Student: The target is the probable chemoreceptor glutamine deamidase CheD from Burkholderiales: MPYSHAAQAGPCELLLQPGDYFVGGGGCRVRTLLGSCVSIVLWDPLRRIGAMSHFLLARRPAGCRQPSARYADDALALMATRLGALGVDLRRCEARIFGGADMFGRPPRAGLPRIGLENGECARQLLSERGIAVHGEHLFGSAYRVIVFEPGSGAVWLRHGGAGLVH

The starting nanobody, numbered sequentially: EVQLQESGGGLVQAGGSLRLSCAASGSISSGNIMGWYRQAPGKQREVVAVITSNGYALYVDSVKGRFTISRDNAKNTVYLQMNSLKPEDTAVYYCNVDTSFGPDDIEWGKGTLVTVSS

The predicted pose of the binder on its target:
């Protein structure tokens, strides 16, 4: 018999903080809360392994040399490295993108940064540059999101709150 | 199972302060997300602030810098400190908790009225 019967621990349940990322397989559920931040979810259906980010800004500031998953490009690069070490071919992953809200509920004003828009567009561009197919998006708008990713099944649940669309 | 009770609402003059509390009874999972919402007369309920169990908070722009959400995990209680109140902040304030991983339950409180007079 495989040893799996001896490992009776329940699924791991993780709350992904801003600036963190996850790489792993089955038995985990990973939750995050998104305002203007964006999550890229990558899933390899063959190996049933996935990755999930929660980045805050598109790019590192000029002069900052330390990579950090707080930034979109670094987060994707870090996830890609870890998935590659597990034998995942990223060109075969299914990607999904969530977040990028503007919680003002009004038209943008000149001079104000549009962090959510910049993050969502950056995620699209980064995935395109790597040839990773986007299988779904839930981006922008004015409401926060709660996301739960289950790498073992590839399932993603979304709760979209606050935007008058919550009955 | 999980029941929420808000307190701390009332009548306050513009520029004043109030602190709302919301205690959750019953079992709640770790990693839950709690929040404050408000509904002004004739308007839809809108988010004010949400907070994770690890303290990461989001605010709607109209309250950022004036309101502070916080929580005490040992008491399963979320707070909303409201400073520099404006008549536009007049609403029924509701708390909620999202207690699960997956497609499931949000529990809502019954609300507490905040009236800000000019």
């Amino acid at each position: 018999m495989p040893y799996s019967h001896a490992a009776q621990a329940g699924p791991c349940e993780l709350l992904l903080q801003p600036g963190d990322y996850f790489v792993g397989g089955g038995g985990c559920r990973v939750r995050t809360l998104l305002g203007s931040c964006v999550s890229i979810v990558l899933w390899d259906p063959l190996r049933r392994i996935g990755a999930m980010s929660h980045f805050l800004l598109a790019r590192r500031p000029a002069g900052c040399r330390q990579p950090s998953a707080r930034y979109a490009d670094d987060a994707l690069a870090l996830m890609a490295t870890r998935l590659g070490a597990l034998g995942v071919d990223l060109r075969r992953c299914e990607a999904r993108i969530f977040g990028g809200a503007d919680m003002f509920g009004r038209p943008p004003r000149a001079g104000l940064p549009r962090i959510g828009l910049e993050n969502g567009e950056c995620a699209r561009q980064l995935l395109s540059e790597r040839g990773i197919a986007v299988h779904g998006e839930h981006l922008f708008g004015s409401a926060y999101r709660v996301i739960v990713f289950e790498p073992g099944s590839g399932a993603v649940w979304l709760r979209h709150g606050g935007a008058g669309l919550v009955h | 199972e999980v029941q929420l009770q808000e307190s701390g609402g009332g009548l306050v003059q513009a520029g004043g302060s109030l602190r709302l509390s919301c205690a959750a009874s019953g079992s709640i999972s770790s990693g839950n997300i709690m929040g404050w919402y408000r509904q002004a007369p004739g308007k839809q309920r809108e988010v004010v602030a949400v907070i994770t169990s690890n303290g990461y908070a989001l605010y709607v722009d109209s309250v950022k810098g004036r309101f502070t959400i916080s929580r005490d995990n040992a008491k399963n209680t979320v707070y909303l400190q409201m400073n520099s109140l404006k008549p536009e902040d007049t609403a029924v304030y509701y708390c909620n908790v999202d207690t699960s991983f997956g497609p499931d339950d949000i529990e809502w409180g019954k609300g507490t009225l905040v009236t800000v007079s000019s």

Tutor: Every structure and binding verdict here comes from prediction rather than measurement.

Student: Any binding penalty from the binder replacements V to T at position 50, L to W at 58, D to P at 98 and D to N at 104?

Tutor: Yes, a large predicted penalty. Originally, V50 and L58 in CDR2 rest against target L33, while D98 in CDR3 forms salt bridges with target R31 and R159. The variant has no reliable pose, so lost charge and disturbed packing are only suspects. The starting design remains our template.

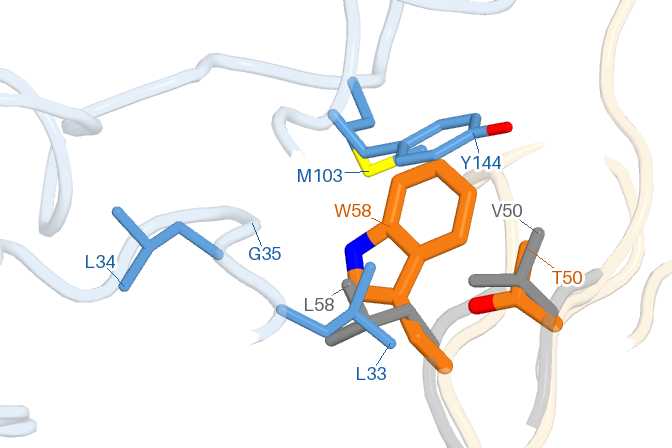
L to W at 58 and V to T at 50, overlaid on the earlier pose near target L33 and Y144, with old side chains gray, new ones orange and target residues blue. Only one of the repeated predictions is pictured each time, with dashes for its possible hydrogen bonds; the text follows the consensus of the predictions, so the two can differ.

Student: Does the variant with S to G at position 53 and F to W at 101 outperform the template?

Tutor: No, they are predicted to perform alike. Position 53 grazes target L15 either way. The bulkier W101 keeps target R29 and V148 but loses E13, L14, R31 and a backbone hydrogen bond, with no evident net cost.

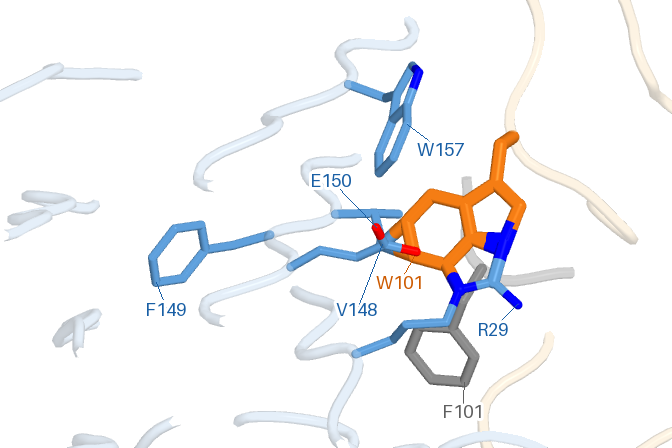
F to W at 101, overlaid on the new pose near target R29 and V148.

Student: What are T to I at position 52, Y to F at 56 and 59, and D to Q at 98 likely to do to binding?

Tutor: Likely diminish it greatly, by prediction. Template T52 lies against target L15 and L33, and Y56 against target P18, L33 and H54. Three hydroxyls and D98's charge vanish together, and without a dependable pose I can't apportion blame.

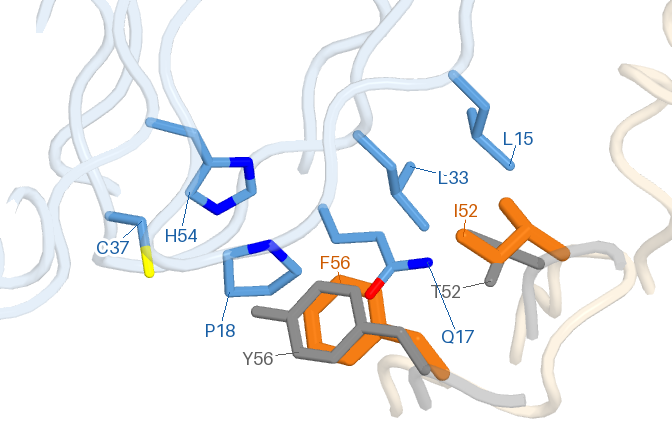
Y to F at 56 and T to I at 52, near target L15, P18 and L33.

Student: Any penalty from G to L at position 31 and F to Q at 101?

Tutor: None; it's a predicted bonus, and this becomes the template. Where glycine hardly reached the target, L31 in CDR1 packs against target E13 and L14 and makes a backbone hydrogen bond to target R31. Q101 retains only target R29, and binder D98 loses its bridge to target R31. Leucine's added surface may outweigh those losses, though neither replacement is isolated.

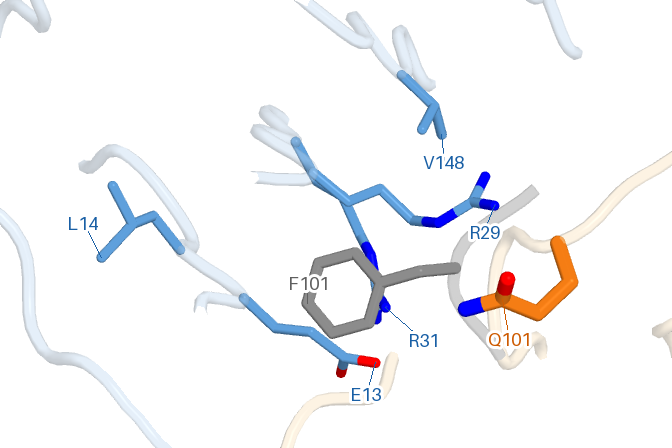
F to Q at 101, near target E13, R29 and R31.

Student: Does Y to W at position 59 with G to A at 102 outperform that template?

Tutor: No, predicted binding is similar. Either ring at 59 only brushes target M103. Alanine loses G102's backbone hydrogen bond to target R159, which appears dispensable.

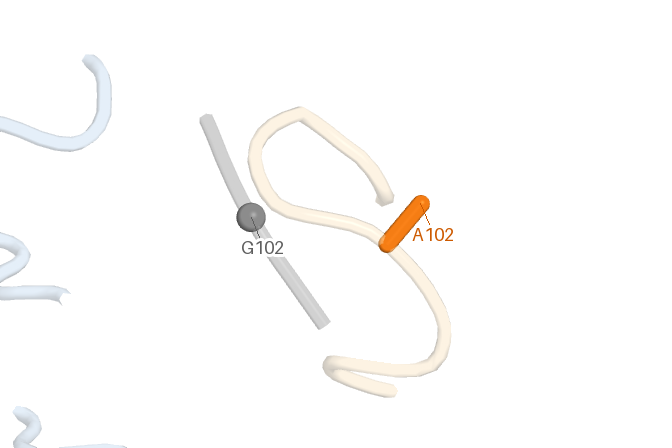
G to A at 102, overlaid on the new pose.

Student: What's G to D at position 102 likely to do?

Tutor: Likely nothing, the prediction says, so the template stays. The same hydrogen bond goes, and aspartate finds no steady partner, although binder D98 regains its bridge to target R31.

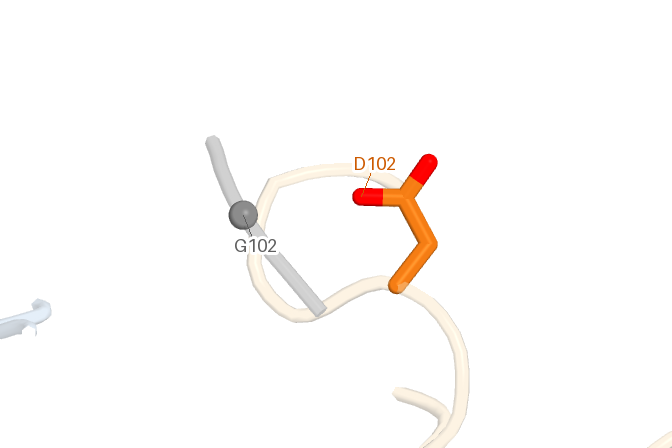
G to D at 102, overlaid on the new pose.

Student: Any penalty from L to I at position 31 and M to R at 34?

Tutor: Yes, a heavy predicted one, with no trustworthy pose. Isoleucine branches nearer the backbone and might fit target E13 and L14 poorly. Binder M34 has no steady target contact and usually faces a nanobody's core, so a charge there could disturb the fold.

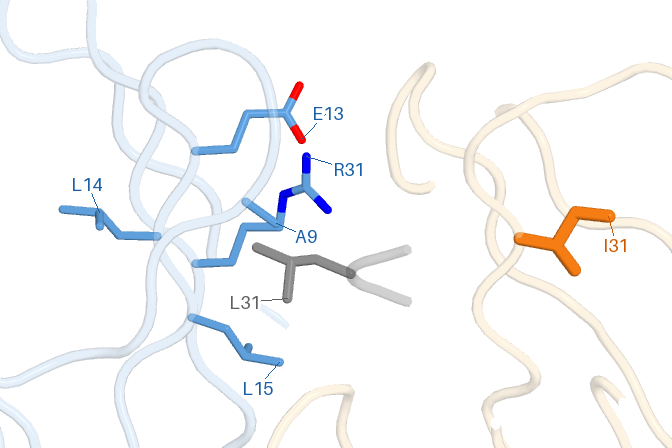
L to I at 31, overlaid on the earlier pose near target E13 and L14.

Student: Does the variant with S to Y at position 29 outperform the template?

Tutor: Yes, it's predicted to, and it becomes the template. Serine had no lasting contact, whereas Y29 packs against and hydrogen-bonds to target E13 and R31. Tyrosine plausibly suits these long, charged side chains by offering both a flat ring and a polar tip.

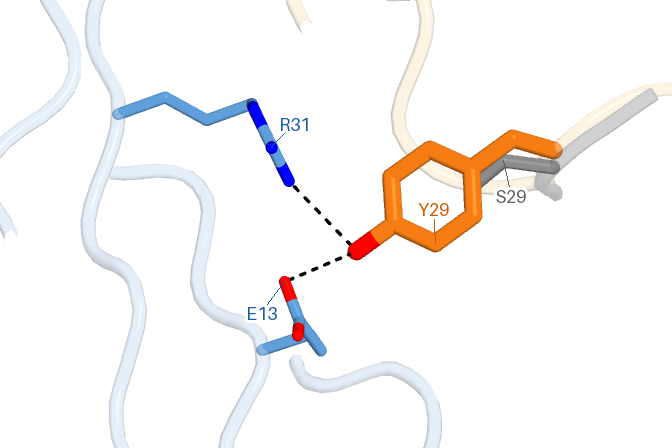
S to Y at 29, near target E13 and R31.

Student: What are Y to F at positions 56 and 59, L to Y at 58 and G to L at 102 likely to do?

Tutor: Likely diminish binding sharply, as modelled. Template Y56 and L58 both meet target L33, and L58 also meets target G35. A large ring at 58 might crowd that spot, but no credible pose emerges to check this.

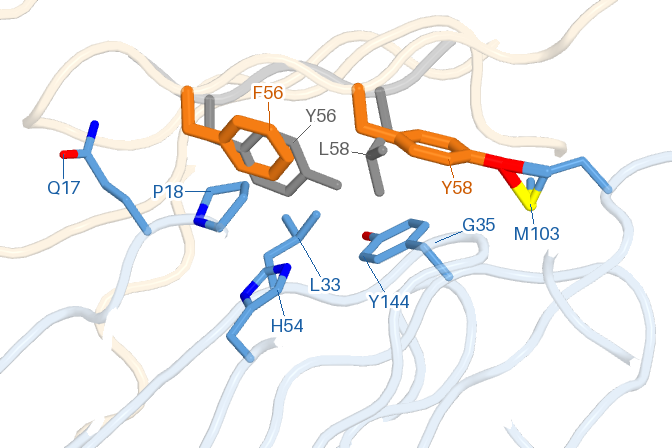
L to Y at 58 and Y to F at 56, near target P18, L33 and G35.

Student: Any penalty from S to G at position 53 alone?

Tutor: Yes, a large predicted penalty. Position 53 still just grazes target L15, yet binder Y29 loses both hydrogen bonds and binder L31 leaves target L14, while gaining a backbone bond. Glycine's flexibility may unsettle neighbouring CDR1. Round two tolerated it, perhaps because Y29 and L31 weren't yet there.

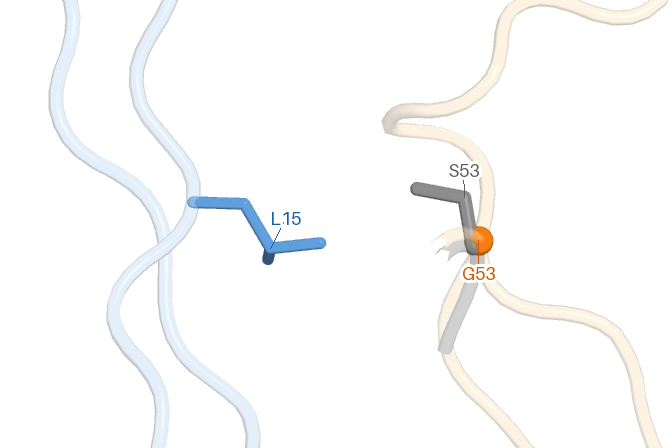
S to G at 53, near target L15.

Student: Does P to L at position 103 outperform the template?

Tutor: No, they're expected to bind alike, so it isn't kept. Leucine only skims target R159, and the backbone hydrogen bonds from binder positions 102 and 103 to that arginine disappear.

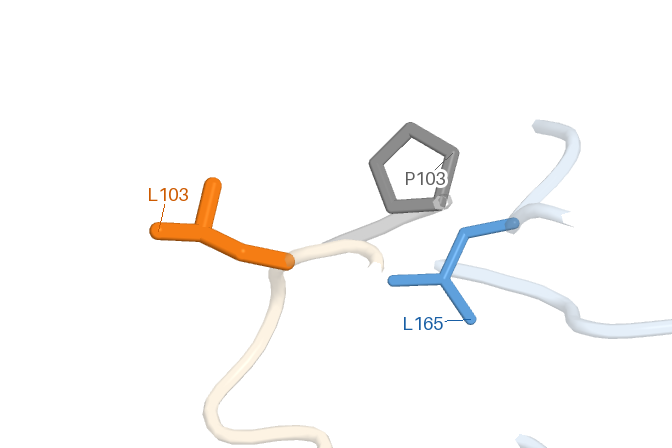
P to L at 103, overlaid on the new pose near target L165.

Student: What's S to R at position 30 together with P to L at 103 likely to do?

Tutor: Likely enhance binding, by prediction, and both enter the template. This time L103 keeps proline's backbone bond to target R159 and nestles against V146, V148, W157, L158 and R159, a largely hydrophobic target patch suited to leucine. Position 30 merely trades a faint touch on target A9 for one on E13, so the contacts don't explain why leucine settles differently alongside R30.

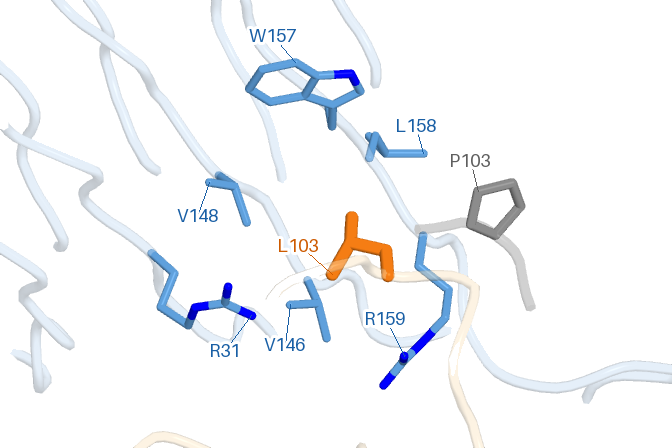
P to L at 103, overlaid on the new pose near target V146, V148 and W157.

Student: Any penalty from S to D at position 53 and D to T at 98?

Tutor: Yes, a severe one is predicted, and the pose is uncertain. Threonine cannot reproduce D98's salt bridge to target R159, while D53 puts a charge near hydrophobic target L15. Either could be responsible.

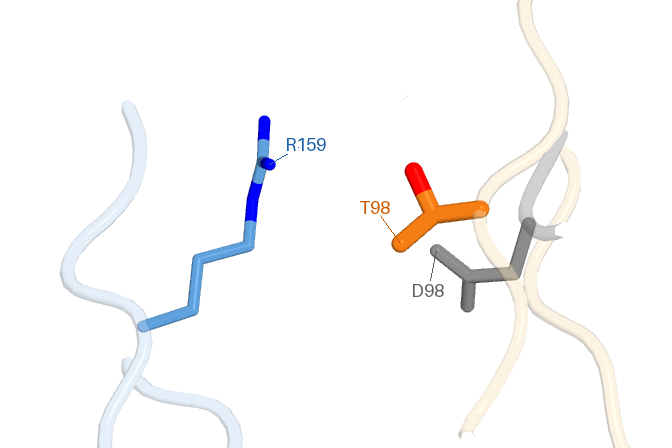
D to T at 98, near target R159.

Student: Does the variant with Y to Q at position 29, N to G at 54, Y to F at 56 and Y to S at 59 outperform the template?

Tutor: No, it's predicted to underperform badly, in a shifted pose. Q29 loses tyrosine's hold on target E13 and R31, and G54 loses asparagine's hydrogen bonds to target L15 and Q17. F56 keeps its packing partners and position 59 was marginal, so I suspect the first two replacements.

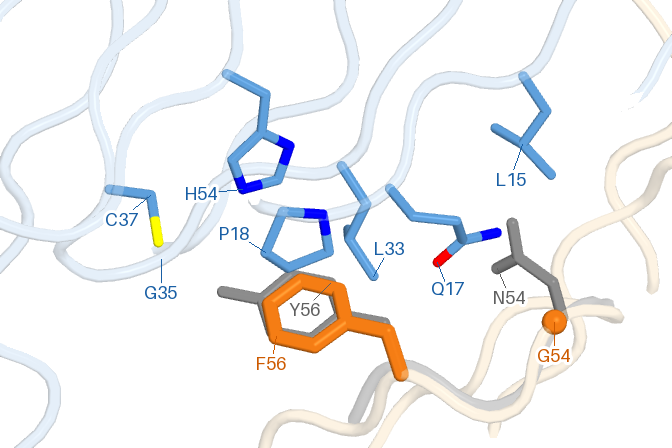
Y to F at 56 and N to G at 54, near target L15, Q17 and P18.

Student: What are S to I at position 53, Y to V at 56, L to W at 103 and I to V at 106 likely to do?

Tutor: Likely diminish binding greatly, the prediction suggests. The smaller valines may fall short of target P18 from position 56 and target R159 from 106, while tryptophan may overfill leucine's patch. With no reliable pose, that's conjecture.

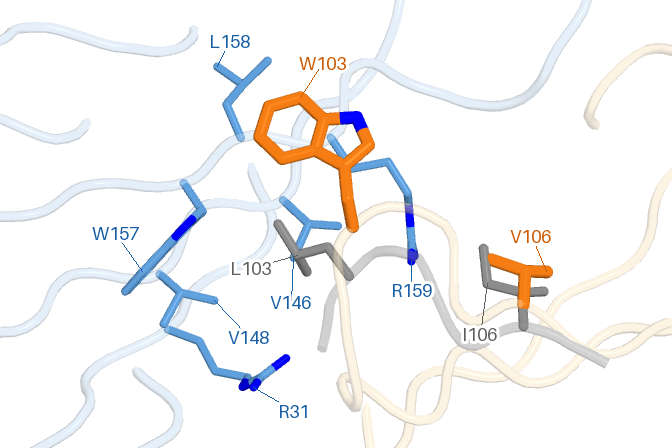
L to W at 103 and I to V at 106, overlaid on the earlier pose near target W157 and R159.

Student: Any penalty from Q to D at position 101 and L to Y at 103?

Tutor: Yes, a steep computed penalty. D101 swaps a backbone bond to target R31 for a salt bridge with target R29, but Y103 keeps only target W157 of leucine's partners. The new charge pair apparently cannot repay the lost packing.

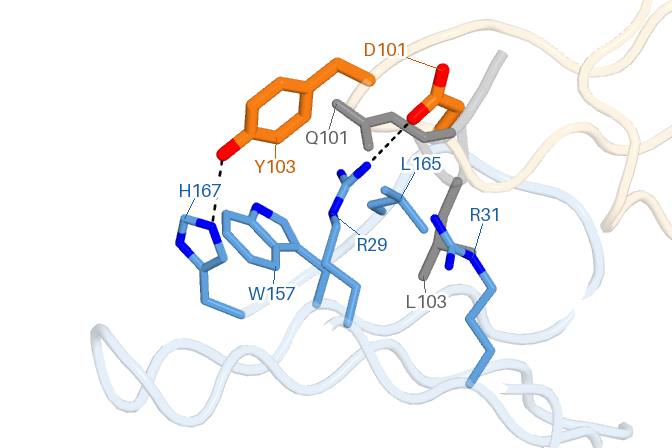
L to Y at 103 and Q to D at 101, overlaid on the new pose near target R29 and W157.

Student: Does R to N at position 30 with D to W at 98 outperform the template?

Tutor: No, predicted binding is far weaker. N30 loses a slight touch on target E13. W98 leans on target V146 and R159 but forfeits the salt bridge, and binder Y29 and I106 lose packing too. Bulk seems a poor substitute for charge here, though position 30 may contribute.

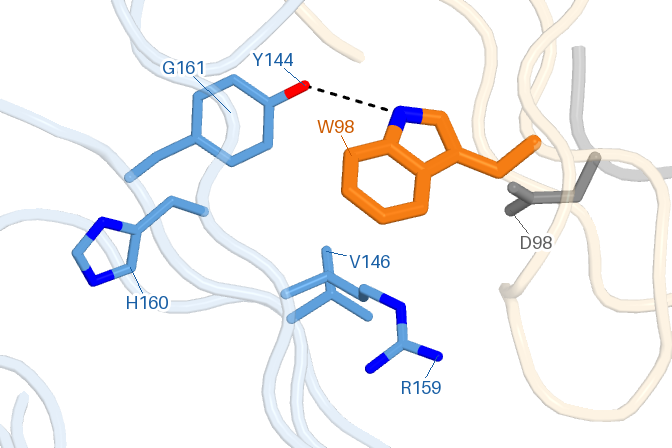
D to W at 98, near target V146 and R159.

Student: What are I to T at position 33, L to I at 58, Q to F at 101 and G to R at 102 likely to do?

Tutor: Likely enhance binding, as modelled, and all are kept. I58 stays on target L33 and exchanges target G35 and F104 for M103 and Y144. F101 adds packing against target R29, and binder D98 again bridges target R31. Meanwhile binder T33 packs less, N54 loses hydrogen bonds and R102 has no steady partner. Better nonpolar fit may help, but no single replacement earns the credit.

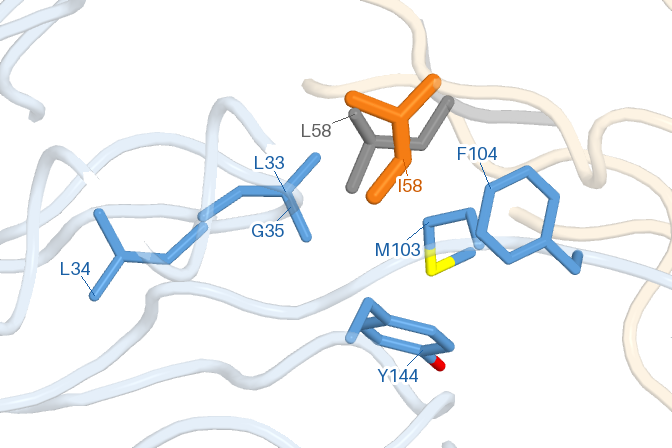
L to I at 58, near target L33, M103 and Y144.

Student: Which design is best overall?

Tutor: That one, with a confident pose and far better predicted binding than the start: EVQLQESGGGLVQAGGSLRLSCAASGSIYRLNTMGWYRQAPGKQREVVAVITSNGYAIYVDSVKGRFTISRDNAKNTVYLQMNSLKPEDTAVYYCNVDTSFRLDDIEWGKGTLVTVSS

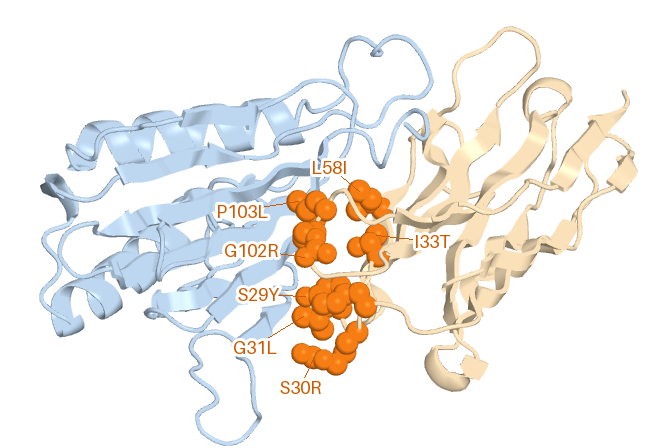
The final complex, target pale blue and binder pale orange, with side chains that differ from the start as orange spheres.

Student: So what does this target want from a binder?

Tutor: In CDR1, the predictions favor tyrosine at 29 and leucine at 31 against target E13, L14 and R31. In CDR2, they favor compact V50, T52 and I58 plus aromatic Y56 around target L33, with polar N54 beside target Q17, while framework Y37 hydrogen-bonds to target Y144. In CDR3, they favor aspartate at 98 between target R31 and R159, and leucine at 103 on the hydrophobic patch, a gain seen only alongside binder R30. Positions 101 and 102 are more forgiving.

They argue against glycine at 53 once Y29 and L31 are present. Removing the charge at 98, adding one at 34, or placing large rings at 58 or 103 also looks risky, though those warnings come only from combined replacements.